# Mutating a two-helix minibinder against a CID domain-containing protein

The target is a CID domain-containing protein from Mesangiospermae. Every structure and outcome below is a structure prediction model's opinion of the interface, not a laboratory measurement.

Target sequence: MSTGFSAEIFVQKLAKLNIAQQSIETLSHWCIFHHRCCQEVVDIWNKDFHSAPQERKISLLYLANDIMQNSKKDGMRYIHEFLKVIAAALDDLFTNGDDFGRNVVKRLVRETYSCFYYLIL

Starting binder: MISENKEKRLKELLEKYPEKIKALKEIHEKMIEQVRESGGNEELIEYLREVHEDEMRKVIRLLFEKMEEILNEN

## 1. K20V, M31E and Q34L

The first mutant changed three helix 1 residues of the starting design, the first incumbent. It brought a large predicted loss, and the incumbent stayed. K20 had lain against the target's I120 and L121, M31 against L83, I86, A87 and Y113, while Q34's side chain hydrogen-bonded to the backbone of L83, K84, I86, A87 and A88. The mutant had no confidently predicted placement, so no new contacts can be read. Plausibly, E31 put a charge in a greasy pocket and L34 could not replace the glutamine's hydrogen bonds.

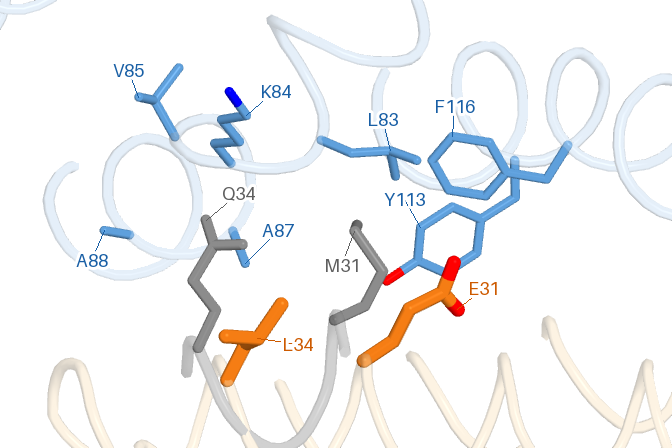
Binder mutations M31E and Q34L near the target's L83, A87 and Y113, with old side chains in gray, new ones in orange and target residues in blue. Each close-up shows one of several predicted models, with close polar atoms joined by dashes; a bond that most other predictions lack is treated as absent in the text.

## 2. H28I and K30R

This pair, also on helix 1, was computed to be strongly unfavorable, so neither mutation was kept. H28 had both touched the target's Y113 and hydrogen-bonded to it; I28 kept the touch but not the bond, probably because its side chain is nonpolar. R30 still rested on L83, as K30 had. Nearby, Q34 lost its hydrogen bond to the backbone of I86, although the binder's H52 gained one to Y113.

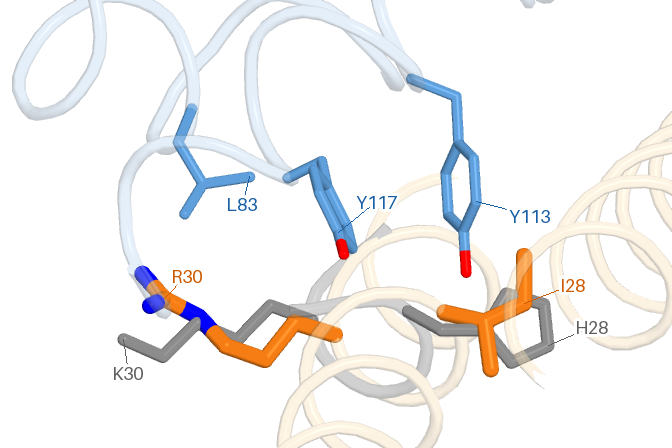
H28I and K30R on the binder, beside the target's L83, Y113 and Y117.

## 3. G39S, V51P and L62K

Computed binding went up with this mutant, and all three mutations were carried forward. G39, at the end of helix 1, had only grazed the target's D91. S39 hydrogen-bonded to D91 through its backbone and to D91 and T95 through its side chain, a likely benefit of adding a small polar group. On helix 2, P51 met the same V109, R110 and Y113 as V51 had, and K62 sat at the edge near Y117. The contacts favor S39 as the source of the gain, but the three mutations were not separated.

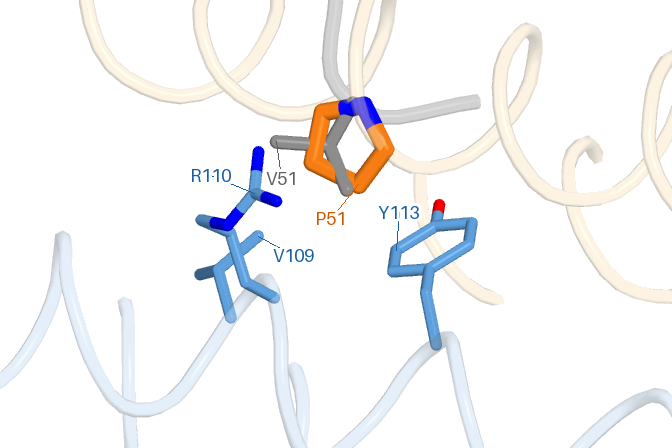
V51P on binder helix 2, facing the target's V109, R110 and Y113.

## 4. I27V and P51L

A large predicted loss followed, and the incumbent kept I27 and P51. I27, in the middle of helix 1, had packed against the target's L83, F116 and L119. V27 held the first two and lost L119, as might be expected of a smaller side chain. L51 touched the same three residues as P51, so its direct contacts say little. Elsewhere, H28 lost its packing on Y113 and L48 its packing on V109. Those losses fit the result without showing which mutation caused it.

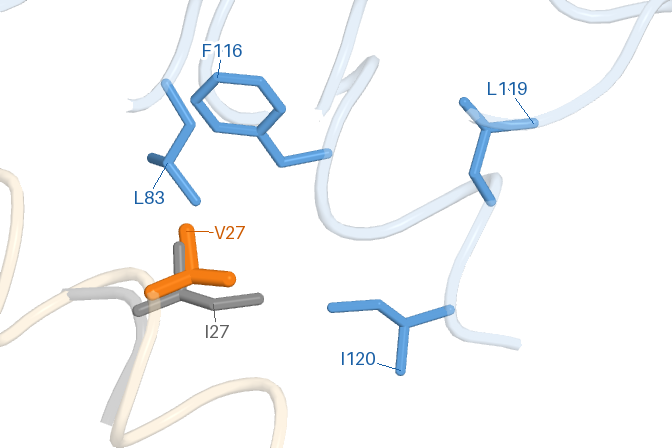
I27V on binder helix 1, near the target's L83, F116, L119 and I120.

## 5. E55N and V59A

These two helix 2 mutations gave a predicted gain, and both joined the incumbent. E55 had packed on the target's Y113 and S114. N55 instead used its side chain to hydrogen-bond to the backbone of Y113 and also lay against Y117. V59 had rested on Y117, whereas the smaller A59 met L121. A neutral, polar side chain seems to suit position 55, though the pair was tested only together.

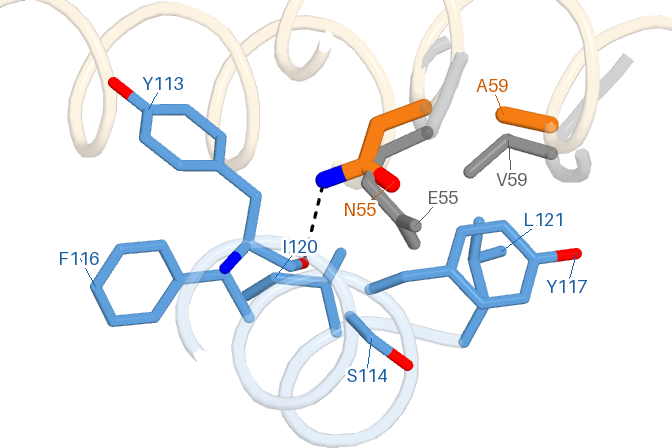
E55N and V59A on binder helix 2, around the target's Y113, Y117 and L121.

## 6. L24F, L44Y and A59D

Here computed binding went down sharply, and the incumbent was unchanged. In helix 1, L24 had packed on the target's I120 and L121; F24 turned to Y117 instead. In helix 2, Y44 kept L44's contacts with D91 and F94 and added L90 and V105. D59 lost A59's hold on L121, perhaps because a charged side chain fits poorly beside a leucine. More contact at position 44 did not rescue the trio.

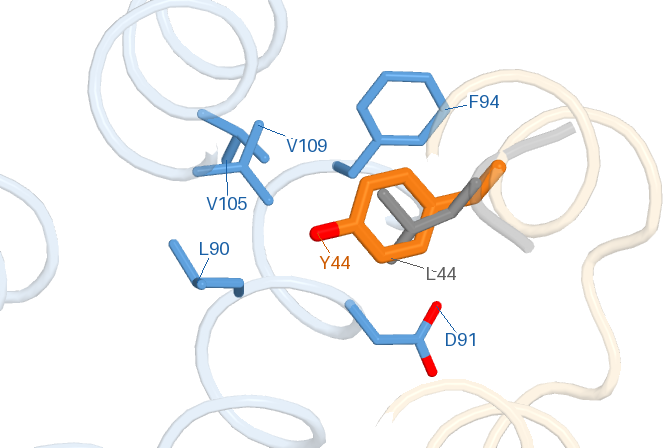
L44Y on binder helix 2, among the target's L90, D91, F94 and V105.

## 7. M31Y, V35E and N41H

This trio was computed to be far less favorable than the incumbent, which stayed in place. M31 had filled a pocket formed by the target's L83, I86, A87, Y113 and F116. V35, one turn along helix 1, had packed on D91, and N41, in the loop, had touched F94 and hydrogen-bonded to T95. The model could not settle on a placement for the mutant. One likely problem is E35, which would bring a negative charge toward the negative D91.

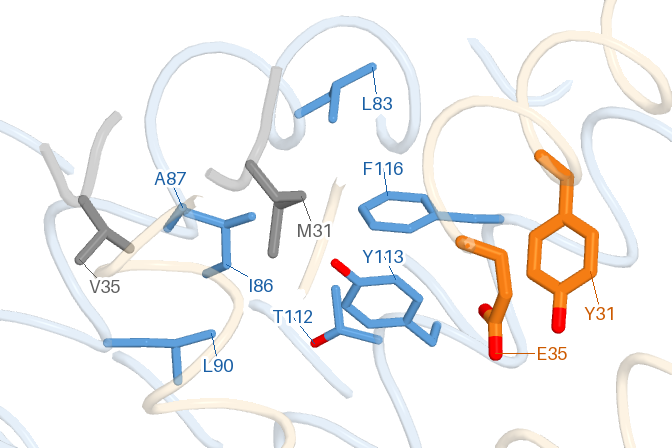
M31Y and V35E laid onto the incumbent's pose, near the target's L83, A87, Y113 and F116.

## 8. L24H and S39A

The outcome was a predicted loss, so L24 and S39 remained. H24 kept the target's I120 but exchanged L121 for Y117. A39 still made a backbone hydrogen bond to D91 and touched T95, yet it lost the side-chain hydrogen bonds to both, as expected without the serine's hydroxyl. K20 also lost its hydrogen bond to the backbone of I120. Either mutation could have contributed.

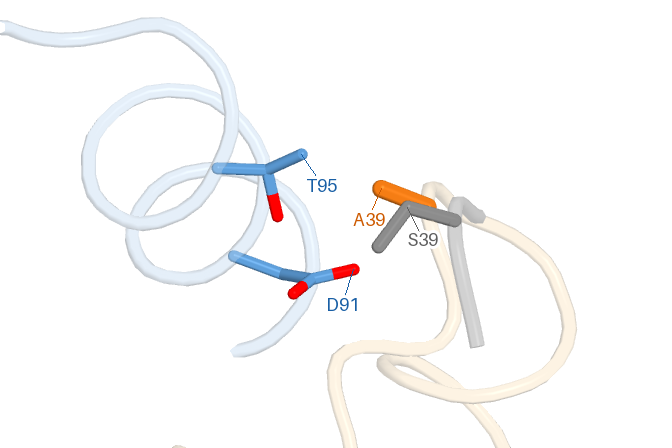
S39A at the end of binder helix 1, beside the target's D91 and T95.

## 9. Y17F and K62L

Computed binding was essentially unchanged, and the incumbent was retained. Y17, early in helix 1, had packed on the target's L121; F17 had no steady contact. At the far end of helix 2, L62 skimmed Y117 and L121, where K62 had skimmed only Y117. I27 shifted from I120 to L119, and Q34 gained a hydrogen bond to the backbone of I86. Both mutated positions lie at the margin of the interface, which may be why so little changed.

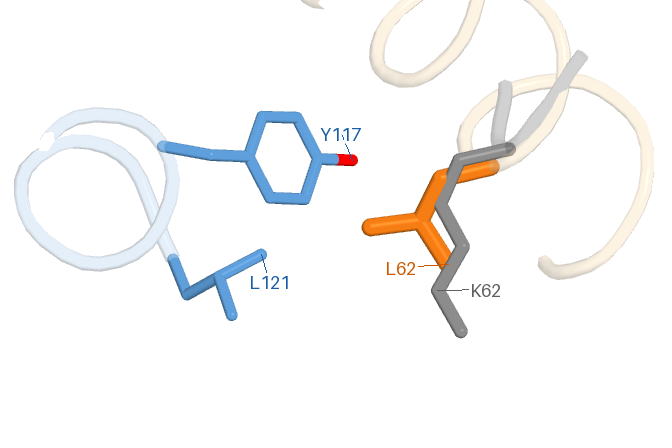
K62L near the end of binder helix 2, with the target's Y117 and L121.

## 10. K30I and K62R

This mutant was predicted to be level with the incumbent, and neither mutation was adopted. K30 had only brushed the target's L83, while I30 packed on it, a reasonable match between two nonpolar side chains. R62 stayed as loosely placed near Y117 as K62 had been. The added contact at L83 brought no clear predicted benefit.

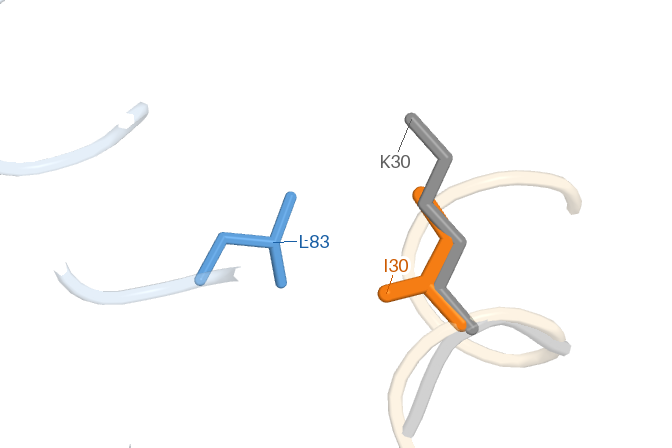
K30I on binder helix 1, next to the target's L83.

## 11. L48W, N55Y and K62I

A steep predicted loss came with these three helix 2 mutations, and none was kept. L48 had packed on the target's V109 and Y113; the much larger W48 also reached A87, L90 and T112. Y55 lay against Y113, S114 and Y117 but lost N55's hydrogen bond to the backbone of Y113. I62 remained peripheral. In helix 1, H28 lost its hydrogen bond to Y113, and M31 lost its packing on I86 and Y113. The tryptophan's bulk may have disturbed these neighbors.

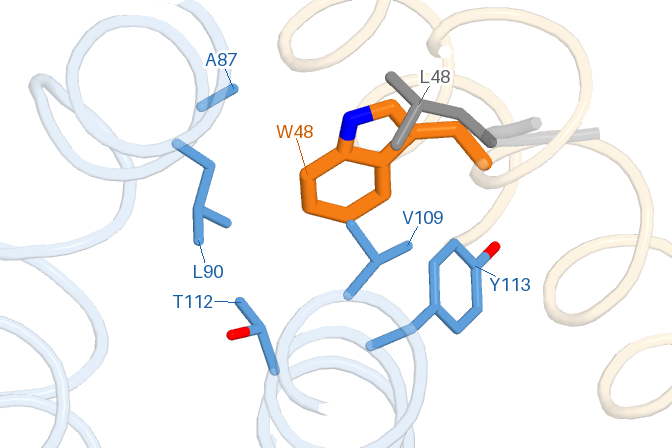
L48W on binder helix 2, amid the target's A87, L90, V109, T112 and Y113.

## 12. N41P and L44E

This pair was computed to be highly unfavorable, leaving the incumbent as it was. N41, in the loop, had packed on the target's F94 and hydrogen-bonded to T95; L44, at the start of helix 2, had packed on D91 and F94. The mutant received no confident placement. P41 lacks the asparagine's polar side chain, and E44 would set a negative charge near D91, so either could plausibly have hurt.

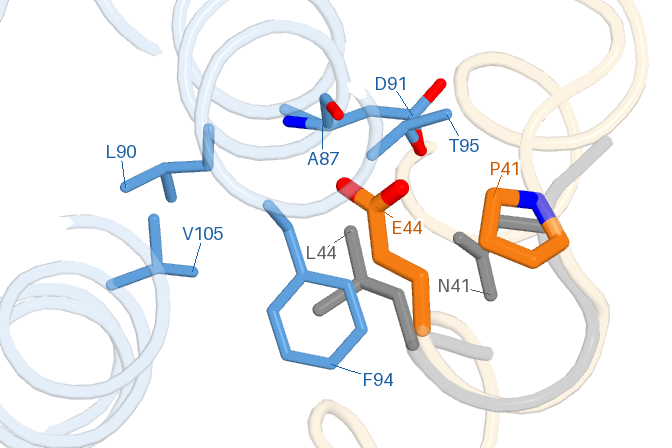
N41P and L44E laid onto the incumbent's pose, near the target's D91, F94 and T95.

## 13. L24F and P51V

Together these mutations gave a predicted loss, and the incumbent held. F24 kept L24's contacts with the target's I120 and L121, added Y117 and gained a backbone hydrogen bond to it. V51 touched V109, R110 and Y113, where P51 had touched only Y113. Against that, K20 lost its hydrogen bond to the backbone of I120, and Y17 let go of L121. The direct contacts improved on paper, so they do not explain the result.

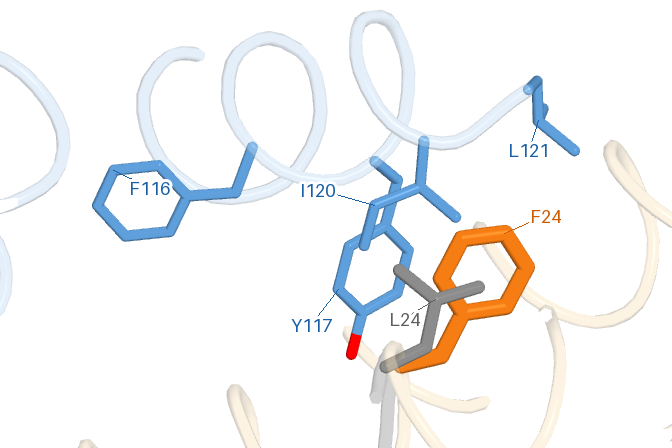
L24F on binder helix 1, by the target's Y117, I120 and L121.

## 14. L44F and K58Q

The prediction barely moved, so the incumbent stayed. F44 kept L44's packing on the target's D91 and F94 and, being larger, also reached L90, V105 and V109. Q58, late in helix 2, preserved K58's backbone hydrogen bond to Y117 and its packing there. Meanwhile, N41 lost its packing on F94 and S39 its hydrogen bond to T95, which may have offset the new contacts.

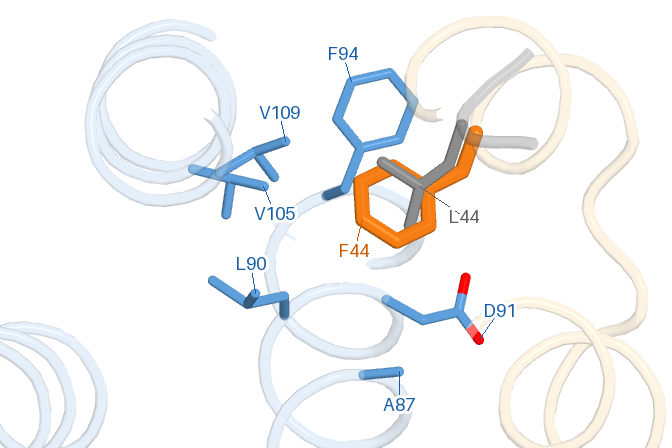
L44F on binder helix 2, facing the target's L90, D91, F94, V105 and V109.

## 15. Y47V and L48K

Computed binding dropped heavily, and both original residues remained. Y47 had packed on the target's K106 and V109 and hydrogen-bonded to R110; L48 had packed on V109 and Y113. No confident placement emerged for the mutant. V47 cannot make a side-chain hydrogen bond, and K48 would put a positive charge in a mostly nonpolar spot, so both are plausible contributors.

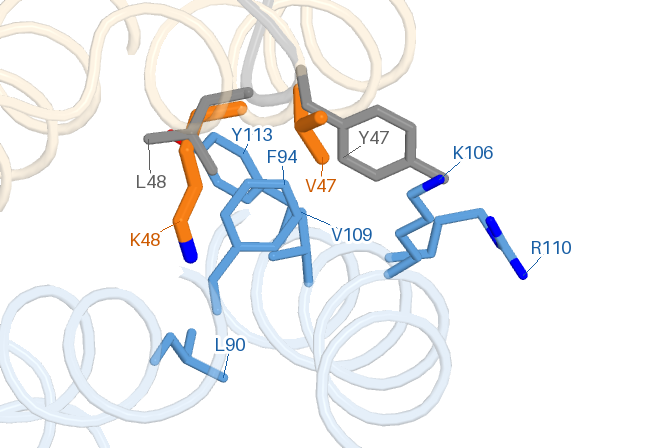
Y47V and L48K laid onto the incumbent's pose, near the target's K106, V109, R110 and Y113.

## 16. Q34R and V35P

The last mutant suffered a large predicted loss and was not adopted. Q34 had hydrogen-bonded to the backbone of the target's L83, A87 and A88 while packing on V85 and A87. R34 only skimmed A88, perhaps because its longer, charged side chain did not fit the same space. P35 was left at the edge of D91, and S39 lost its backbone hydrogen bond to D91 and its bond to T95.

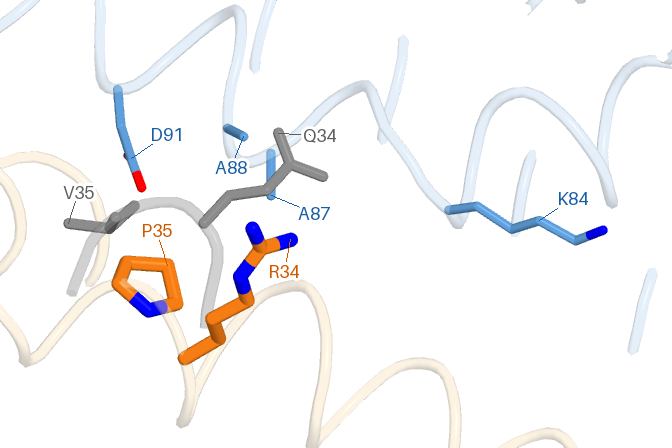
Q34R and V35P near the target's K84, A87, A88 and D91, with the old binder laid onto the new pose.

## The final design

The mutant from trial 5 was never displaced. It carries G39S, V51P, L62K, E55N and V59A, and is predicted to bind better than the starting design.

Final binder: MISENKEKRLKELLEKYPEKIKALKEIHEKMIEQVRESSGNEELIEYLREPHEDNMRKAIRKLFEKMEEILNEN

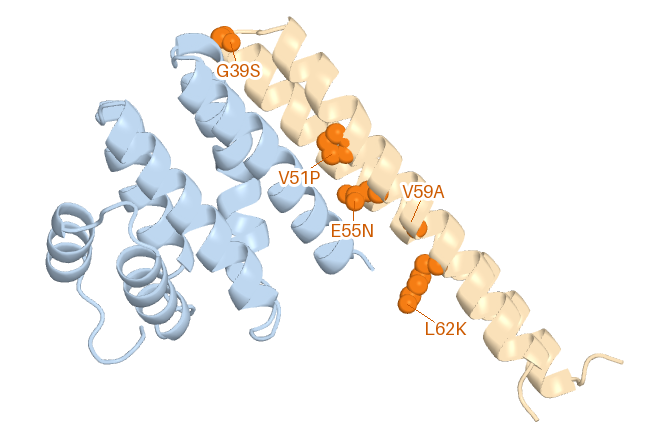
The whole complex, with the target in pale blue, the binder in pale orange and the side chains that differ from the start as orange spheres.

## What this target wants from a binder

The predictions favor a nonpolar helix 1 face, with I27 and M31 against the target's L83 and F116, and L24 near I120 and L121. Q34 appears to need its neutral, hydrogen-bonding side chain: leucine and arginine both accompanied large losses. H28 is best left able to hydrogen-bond to Y113.

Near D91 and T95, a small polar residue such as S39 looks useful, along with N41 in the loop. Negative charge at 35 or 44 is best avoided. Position 44 tolerated phenylalanine beside K58Q, but tyrosine appeared in a losing trio.

On helix 2, the predictions favor Y47 by K106 and R110, a medium-sized nonpolar L48, and N55 by Y113. A59 suits L121 better than a charge seems to. P51 came with a gain, and its replacements with losses, but never alone. Positions 17, 30, 58 and 62 look more forgiving. Most of these mutations were tested in company, so these are leanings, and extra contact alone was no guarantee of a better prediction.